An antibody Fv against a bacterial glutaredoxin

A tyrosine sits beside a proline between the two active-site cysteines of this bacterial glutaredoxin, at one edge of the surface the Fv covers. All structures and effects here come from computation, and none has been confirmed by experiment.

Target: MIELYLSEHCPYCVKVRNAMEEMQIPYVLRPVIVRSETPIALELKGRGGKAQVPYLVDPDRNVEMYESDDIIDYVRKHSDALLSE

Starting Fv: VH: EVQLQESGPSLVKPSQTLSLTCSVTGDSVSRNDWSWIRKFPGNKLEYMGYIDIEGDTEYHPSLKSRISITRDTSKNQHYLQLSSVTTEDTATYYCANYRGSYWGEGTLVTVSA VL: DIVLTQSPATLSVTPGDSVSLSCRASQSIIKNLHWYQQKSHESPRLLIKYIQLLHSGIPSRFSGSGSGTDFTLSINSVETEDFGMYFCQQSLDDIRTFGGGTKLEIK

Computed backbone of the complex, before any changes:
Amino acid sequence: MIELYLSEHCPYCVKVRNAMEEMQIPYVLRPVIVRSETPIALELKGRGGKAQVPYLVDPDRNVEMYESDDIIDYVRKHSDALLSE
Amino acid sequence: EVQLQESGPSLVKPSQTLSLTCSVTGDSVSRNDWSWIRKFPGNKLEYMGYIDIEGDTEYHPSLKSRISITRDTSKNQHYLQLSSVTTEDTATYYCANYRGSYWGEGTLVTVSA
Amino acid sequence: DIVLTQSPATLSVTPGDSVSLSCRASQSIIKNLHWYQQKSHESPRLLIKYIQLLHSGIPSRFSGSGSGTDFTLSINSVETEDFGMYFCQQSLDDIRTFGGGTKLEIK
């Protein structure tokens, strides 16, 4: 199952959430408070190199990425596999 | 299909301001992040800066004092202004989206007296 | 500043050869490395994102590998349309930076 690091009000994150809802793909939410030092924000900085949202982790395919449009393109390309999980 | 096209002068005199327009079709300027990149003689690429969907900008540190990137959402365009140009600013200028999946054709700008 | 060093500067090959192009970062960029192609008189073309992910429409003869500071673009069986410049780019910084490029030319 893919994981998404998101912030509730970030407009790039809203774009990703809307795309996931449209595609009906389940995911694990990792909620990030932007510009904070919460454990999830620090974890994100360690994984990707910066505490920036949105961020995708696909552990089954060893894929991690920033950028809302890259994330949406990736999930759309793999939607059949992600829906079957 | 998203298309980007640069327009502006091909020749600029030293100390003047270089002004370029990027016209976007197939996407909304307000919904993405937009960048300017230039290629110097000798094939060196420099990422000059970008404007995000909230209208906030980030610039290359060496350009901060003389660069401005702006947008006009009603015209679906974004713009580069580079002030106090020298012959070292001679380059091909590209507009692109921030993530680099769409690029304009590029426009050569020569800075010469 | 993160500096990307590409080698070799020029690589002369015959169509059908397989090649590898190197990009080295001055510090770890984790997975934040991308590859572009630029042919003569064309704009840059995104080939690969995040080390290994082929961009839409890029032929499968292109592949990427590496991690941290050392990255490789591989072209299996070079075709005549592949000749041109290749640039790596890092995105760990908000202002992205490019490597100096490798010219792939016909022998």
């Amino acid at each position: 199952m893919i994981e998404l690091y998101l912030s509730e009000h970030c407009p790039y994150c809203v774009k990703v959430r809307n795309a996931m809802e449209e595609m009906q793909i389940p995911y694990v939410l990792r909620p990030v408070i932007v510009r904070s030092e919460t454990p999830i924000a620090l974890e994100l900085k360690g994984r990707g190199g910066k505490a920036q949202v949105p961020y995708l982790v696909d552990p089954d395919r060893n894929v991690e990425m920033y950028e809302s449009d890259d994330i949406i393109d990736y999930v759309r390309k793999h939607s059949d596999a992600l829906l079957s999980e | 299909e998203v298309q980007l096209q640069e327009s502006g002068p091909s020749l600029v005199k030293p100390s003047q301001t270089l002004s370029l327009t990027c016209s976007v079709t197939g996407d909304s300027v307000s919904r993405n992040d937009w960048s300017w990149i230039r290629k110097f003689p000798g094939n060196k690429l420099e990422y000059m800066g970008y404007i995000d969907i909230e209208g906030d900008t980030e610039y290359h540190p060496s350009l901060k004092s003389r660069i401005s990137i702006t947008r006009d959402t009603s015209k679906n365009q974004h713009y580069l202004q580079l002030s106090s140009v020298t012959t070292e600013d001679t380059a091909t200028y590209y507009c692109a989206n921030y993530r680099g999946s769409y690029w304009g054709e590029g426009t050569l700008v020569t800075v010469s007296a | 500043d993160i500096v990307l060093t590409q080698s070799p500067a020029t690589l002369s090959v015959t169509p059908g050869d397989s090649v590898s192009l190197s990009c080295r970062a001055s510090q770890s960029i984790i997975k934040n490395l991308h590859w572009y192609q630029q042919k003569s008189h064309e704009s840059p073309r995104l080939l690969i994102k995040y080390i290994q992910l082929l961009h839409s429409g890029i032929p499968s003869r292109f592949s990427g590998s590496g991690s941290g500071t050392d990255f490789t673009l591989s072209i299996n069986s070079v075709e005549t349309e592949d000749f041109g410049m290749y640039f790596c780019q890092q995105s760990l910084d908000d202002i992205r930076t490019f490597g100096g490029g490798t010219k792939l030319e016909i022998k």

Numbering is sequential along each chain. Binder residues carry VH or VL; all others are the target's. Each variant is built on and compared with the baseline, the best design so far.

Variant 1. VH Y98G/VL L53R changes a CDR-H3 tyrosine resting on E67 and a CDR-L2 leucine resting on V63. The modelled interaction gets weaker. The arginine lies against M65 and Y74, but the glycine holds no contact and VL D94 loses its salt bridge to K50. Leaving E67 less covered may be part of the cost.

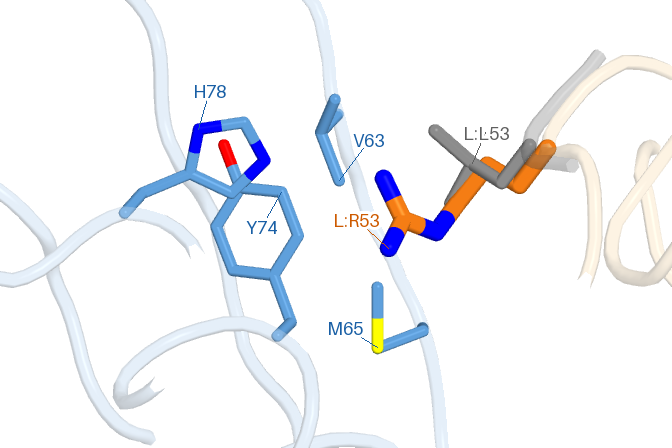
VL L53R near target V63, M65, Y74 and H78, with the old side chain gray, the new one orange and the target blue. Throughout, dashed lines are the polar contacts of just the one model drawn; the discussion ignores those that don't recur across predictions.

Variant 2. VH R99F/VL L53R pairs the same leucine swap with one in CDR-H3, where arginine packs on D69 and D70 and forms salt bridges with D70 and D73. The pair is predicted to diminish binding sharply. The pose shifts: phenylalanine only grazes Q52 and E67, while VL R53 now pairs with D70. An uncharged ring probably cannot anchor the Fv on this acidic helix.

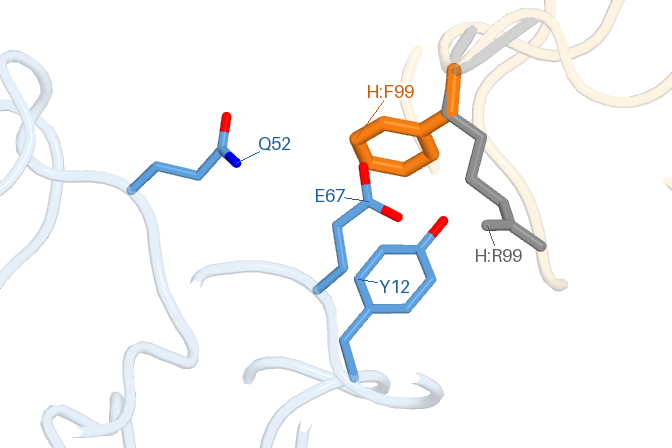
VH R99F with target Y12, Q52 and E67, the old binder laid onto the new pose.

Variant 3. VL I30T/Y50G/D94H touches all three light-chain loops. The isoleucine skims G46 to G49, and the aspartate pairs with K50. The tyrosine packs on M65 and D70 and hydrogen-bonds to D70 and the Y66 backbone. By the model, this variant is less likely to bind. Threonine gains a hydrogen bond to the G48 backbone and histidine one to Q52, but these seem not to repay the tyrosine's contacts, all of which vanish.

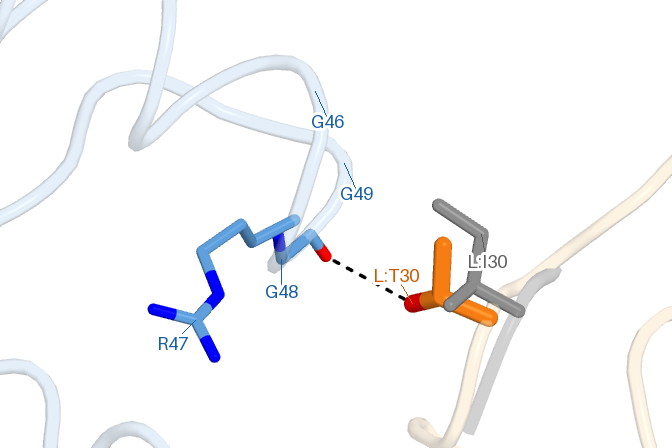
VL I30T beside target G46, R47, G48 and G49.

Variant 4. VH D52N/E54F alters two CDR-H2 acids, the first just brushing Y12 and the second packed on P11. The change is computed to be favorable and becomes the baseline. Both new residues keep the same partners, and VH D33 no longer sits close to the like-charged E67. An aromatic ring may suit proline better than a carboxylate does, or shedding negative charge may help near an acidic site; the two swaps cannot be separated.

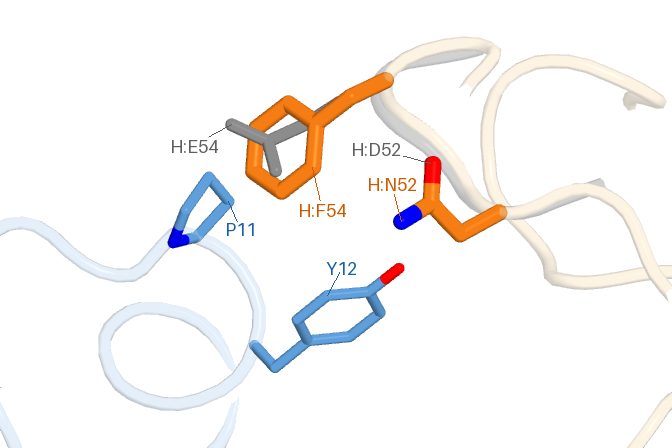
VH D52N/E54F next to target P11 and Y12.

Variant 5. The swaps are VH Y98K/VL I30Y/VL H55N. The old tyrosine lies on E67, the isoleucine now rests on G48, and the CDR-L2 histidine has no steady partner. The modelled interaction gets stronger, and all three are carried forward. Lysine forms a salt bridge with E67, the new tyrosine spreads over R47, G48 and G49, and asparagine stays out of contact. Charge pairing and a flat ring on exposed glycine backbone are both plausible gains, although VL D94 loses its bridge to K50.

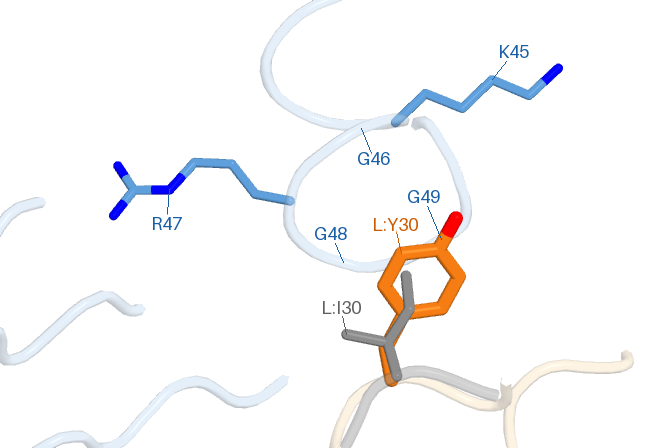
VL I30Y along target K45 to G49.

Variant 6. VH R99S/VL N32K/VL L92F replaces the arginine on the acidic helix, an asparagine bonded to the G48 backbone and packed on Y66, and a CDR-L3 leucine that lies on G49 and bonds to K50 through its backbone. The result is computed to be strongly unfavorable. Both VL replacements keep their contacts, but serine scarcely reaches D70, and VL S91 loses its backbone bond to K50. The missing arginine salt bridges are a likely contributor.

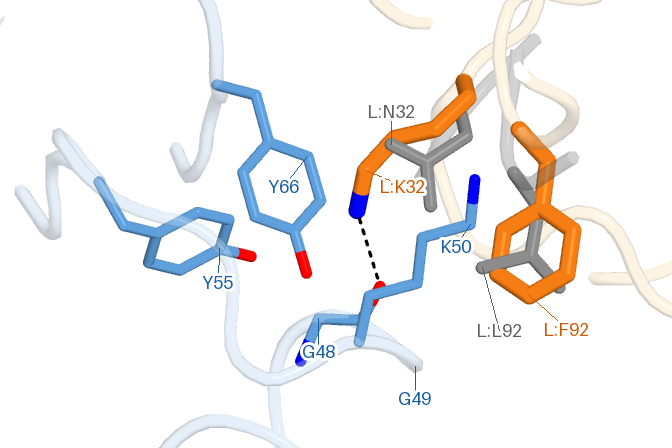
VL N32K/L92F among target G48, G49, K50, Y55 and Y66.

Variant 7. VL S91V/L92I changes neighbors that both hydrogen-bond to K50 through their backbones, the leucine also covering G49. The Fv is much less likely to bind, by the model. Isoleucine preserves the leucine's contacts, whereas valine loses K50, and VL Q52 lets go of N62. Two beta-branched side chains may distort a loop whose main chain does much of the binding.

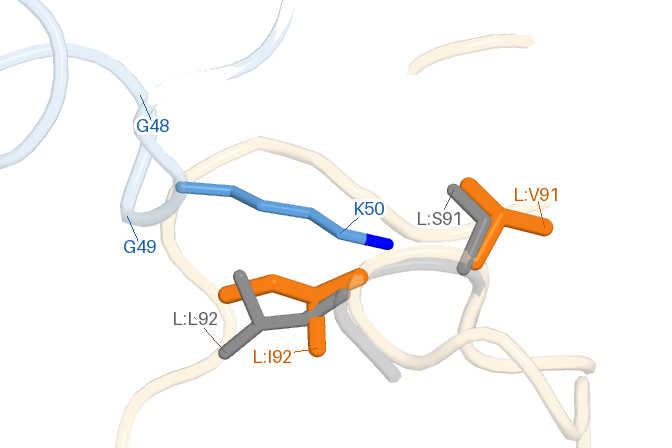
VL S91V/L92I facing target G48, G49 and K50.

Variant 8. In VH N52G/VL Q52L/VL D94G, the asparagine and aspartate being replaced only brush Y12 and Q52 respectively, while the glutamine bonds to the N62 backbone. The set is predicted to diminish binding. Leucine cannot make that hydrogen bond and merely grazes N62 and V63. The two glycines give up little contact, though they might loosen their loops.

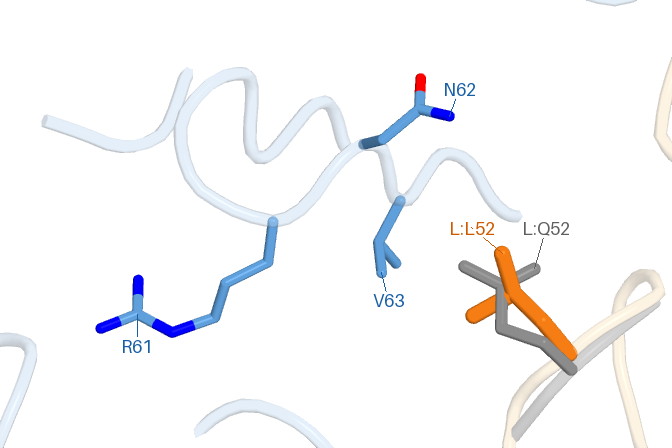
VL Q52L near target R61, N62 and V63.

Variant 9. VH D33T/R99T swaps the arginine bridging D70 and D73, plus a CDR-H1 aspartate that packs on and hydrogen-bonds to Y12 but is again close to E67. The modelled interaction weakens. VH T99 packs on E67 and D70 without salt bridges, VH T33 hardly meets Y12, and VH I53 loses its backbone bond to Y12. Any relief of charge repulsion appears too small to offset these losses.

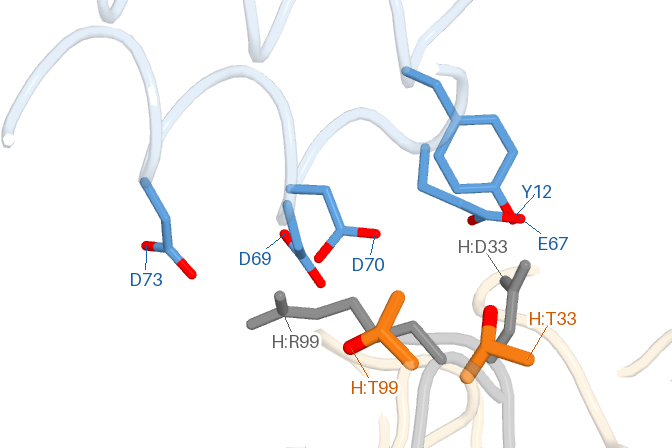
VH D33T/R99T with target Y12, E67, D69, D70 and D73.

Variant 10. VH R31H/VH R99D/VL D93S changes a CDR-H1 arginine with a backbone bond to K15, the arginine on the acidic helix, and an aspartate at the fringe of K50. The combination is computed to be unfavorable. Histidine loses the K15 bond, and serine stays marginal. VH D99 faces D69 and D70 with like charge, a probable penalty even though VL K49 picks up a salt bridge to D73.

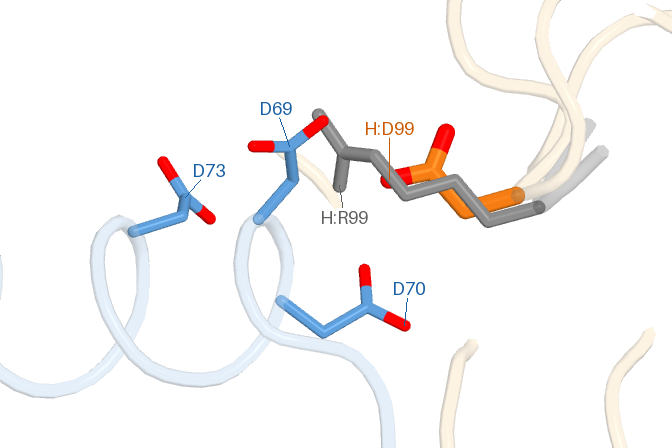
VH R99D facing target D69, D70 and D73.

Variant 11. VL Y30H/Y50F/L92F replaces the tyrosine over R47 to G49, the tyrosine bonded to Y66 and D70, and the leucine on G49. The modelled interaction gets far weaker. VL F92 keeps the leucine's contacts, but histidine no longer covers R47. VL F50 packs on M65, Y66 and D70 with neither hydrogen bond, suggesting that the tyrosine's hydroxyl matters as well as its ring.

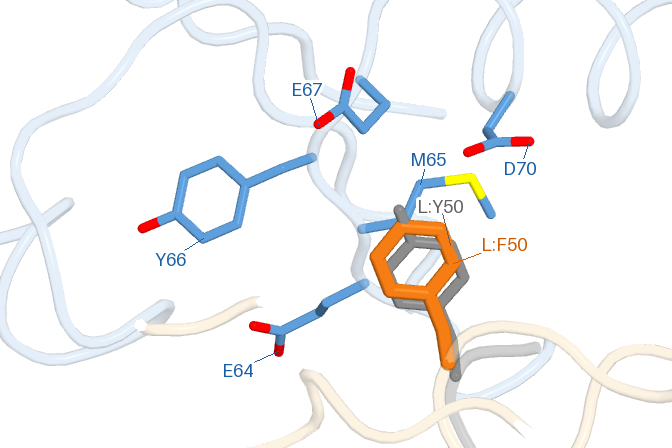
VL Y50F against target E64, M65, Y66, E67 and D70.

Variant 12. VH N52K/VL R96K puts lysine in place of an asparagine at the edge of Y12 and a CDR-L3 arginine salt-bridged to E67. By the model, binding becomes less likely. VH K52 remains peripheral, and VL K96 finds no steady partner. Positive charge alone seems insufficient here; arginine's reach and broad guanidinium group may be needed.

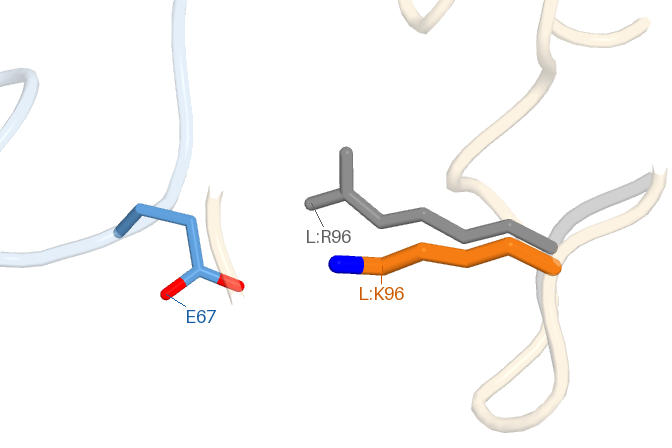
VL R96K near target E67.

Variant 13. VL Y30F/L92V removes the hydroxyl from the ring over R47 to G49 and shortens the leucine that contacts G49 and K50. Predicted binding is essentially unchanged, and the baseline stays. Phenylalanine covers the same stretch, so the ring probably does the work. Valine only skims G48 and K50, suggesting that the leucine's contacts are dispensable in this setting.

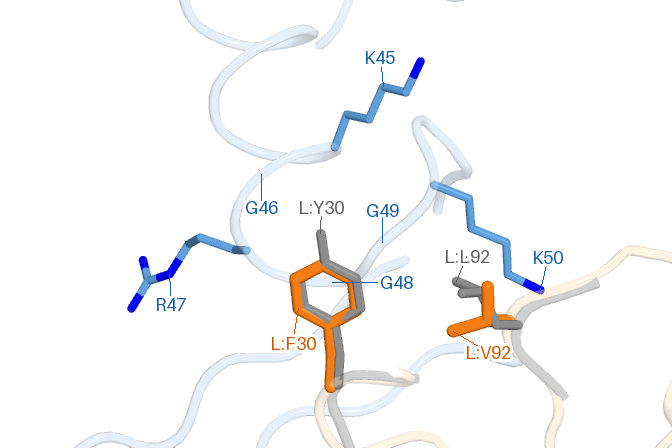
VL Y30F/L92V along target K45 to K50.

Variant 14. VH R31Y/F54V changes the arginine whose backbone bonds to K15 and the phenylalanine on P11. The pair is computed to be neutral and is not kept. Tyrosine retains the backbone bond, while valine hardly touches P11. The earlier gain in CDR-H2 may therefore owe more to losing acids than to adding a ring.

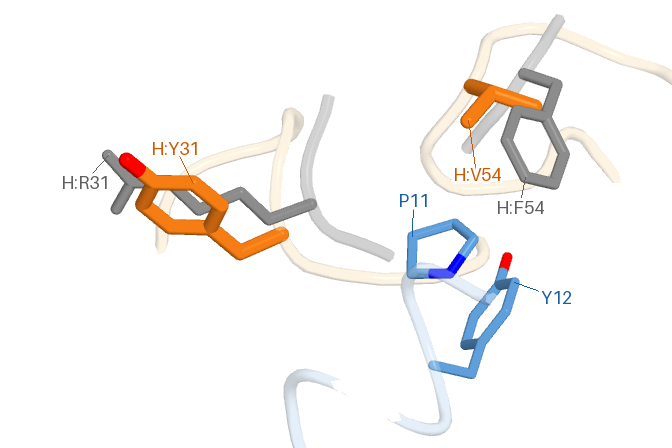
VH R31Y/F54V with target P11 and Y12.

Variant 15. VL Y30H/Y50K replaces the tyrosines over the glycine-rich turn and over M65 and D70. The swaps are predicted to diminish binding greatly. Histidine again misses R47, and lysine only packs on M65, making no salt bridge with D70. Both tyrosine hydrogen bonds are gone, a likely cost, though the histidine may share the blame.

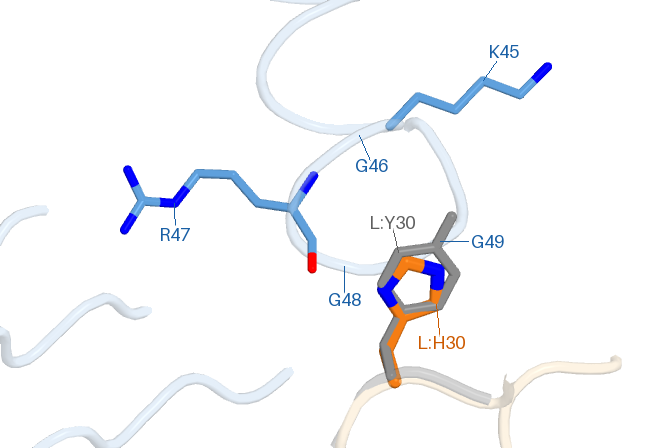
VL Y30H beside target K45 to G49.

The best design overall is variant 5, which carries VH D52N/E54F/Y98K and VL I30Y/H55N. Its predicted binding is far stronger than the start's, and its interface is modelled with confidence.

Final Fv: VH: EVQLQESGPSLVKPSQTLSLTCSVTGDSVSRNDWSWIRKFPGNKLEYMGYINIFGDTEYHPSLKSRISITRDTSKNQHYLQLSSVTTEDTATYYCANKRGSYWGEGTLVTVSA VL: DIVLTQSPATLSVTPGDSVSLSCRASQSIYKNLHWYQQKSHESPRLLIKYIQLLNSGIPSRFSGSGSGTDFTLSINSVETEDFGMYFCQQSLDDIRTFGGGTKLEIK

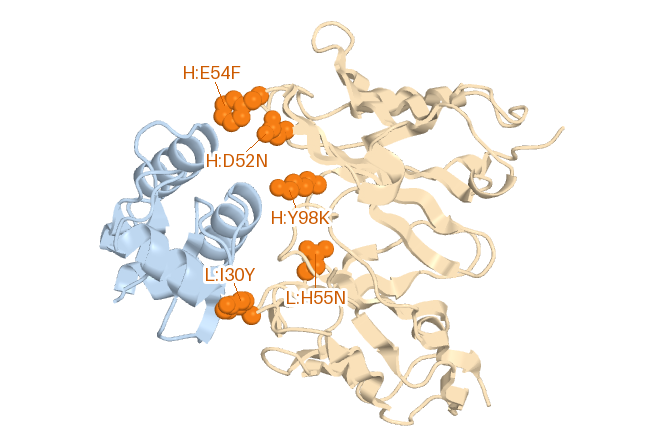
The final complex, with the target pale blue, the binder pale orange and side chains that differ from the start as orange spheres.

The predictions favor a binder that meets the target's acids with well-placed positive charge: arginine at VH 99 for D70 and D73, and lysine at VH 98 with arginine at VL 96 for E67. They favor tyrosine at VL 50, packing on M65 and hydrogen-bonding to Y66 and D70, and tyrosine or phenylalanine at VL 30 over R47 to G49. Polar contacts from VH D33 to Y12, VL Q52 to N62 and the VL S91 backbone to K50 look worth keeping, as do uncharged residues at VH 52 and 54.

Because swaps came in groups, these assignments are inferences. The things to avoid appear to be a neutral or acidic residue at VH 99, loss of the VL Y50 hydroxyl, histidine at VL 30, paired beta-branched residues at VL 91 and 92, and lysine as a stand-in for VL R96.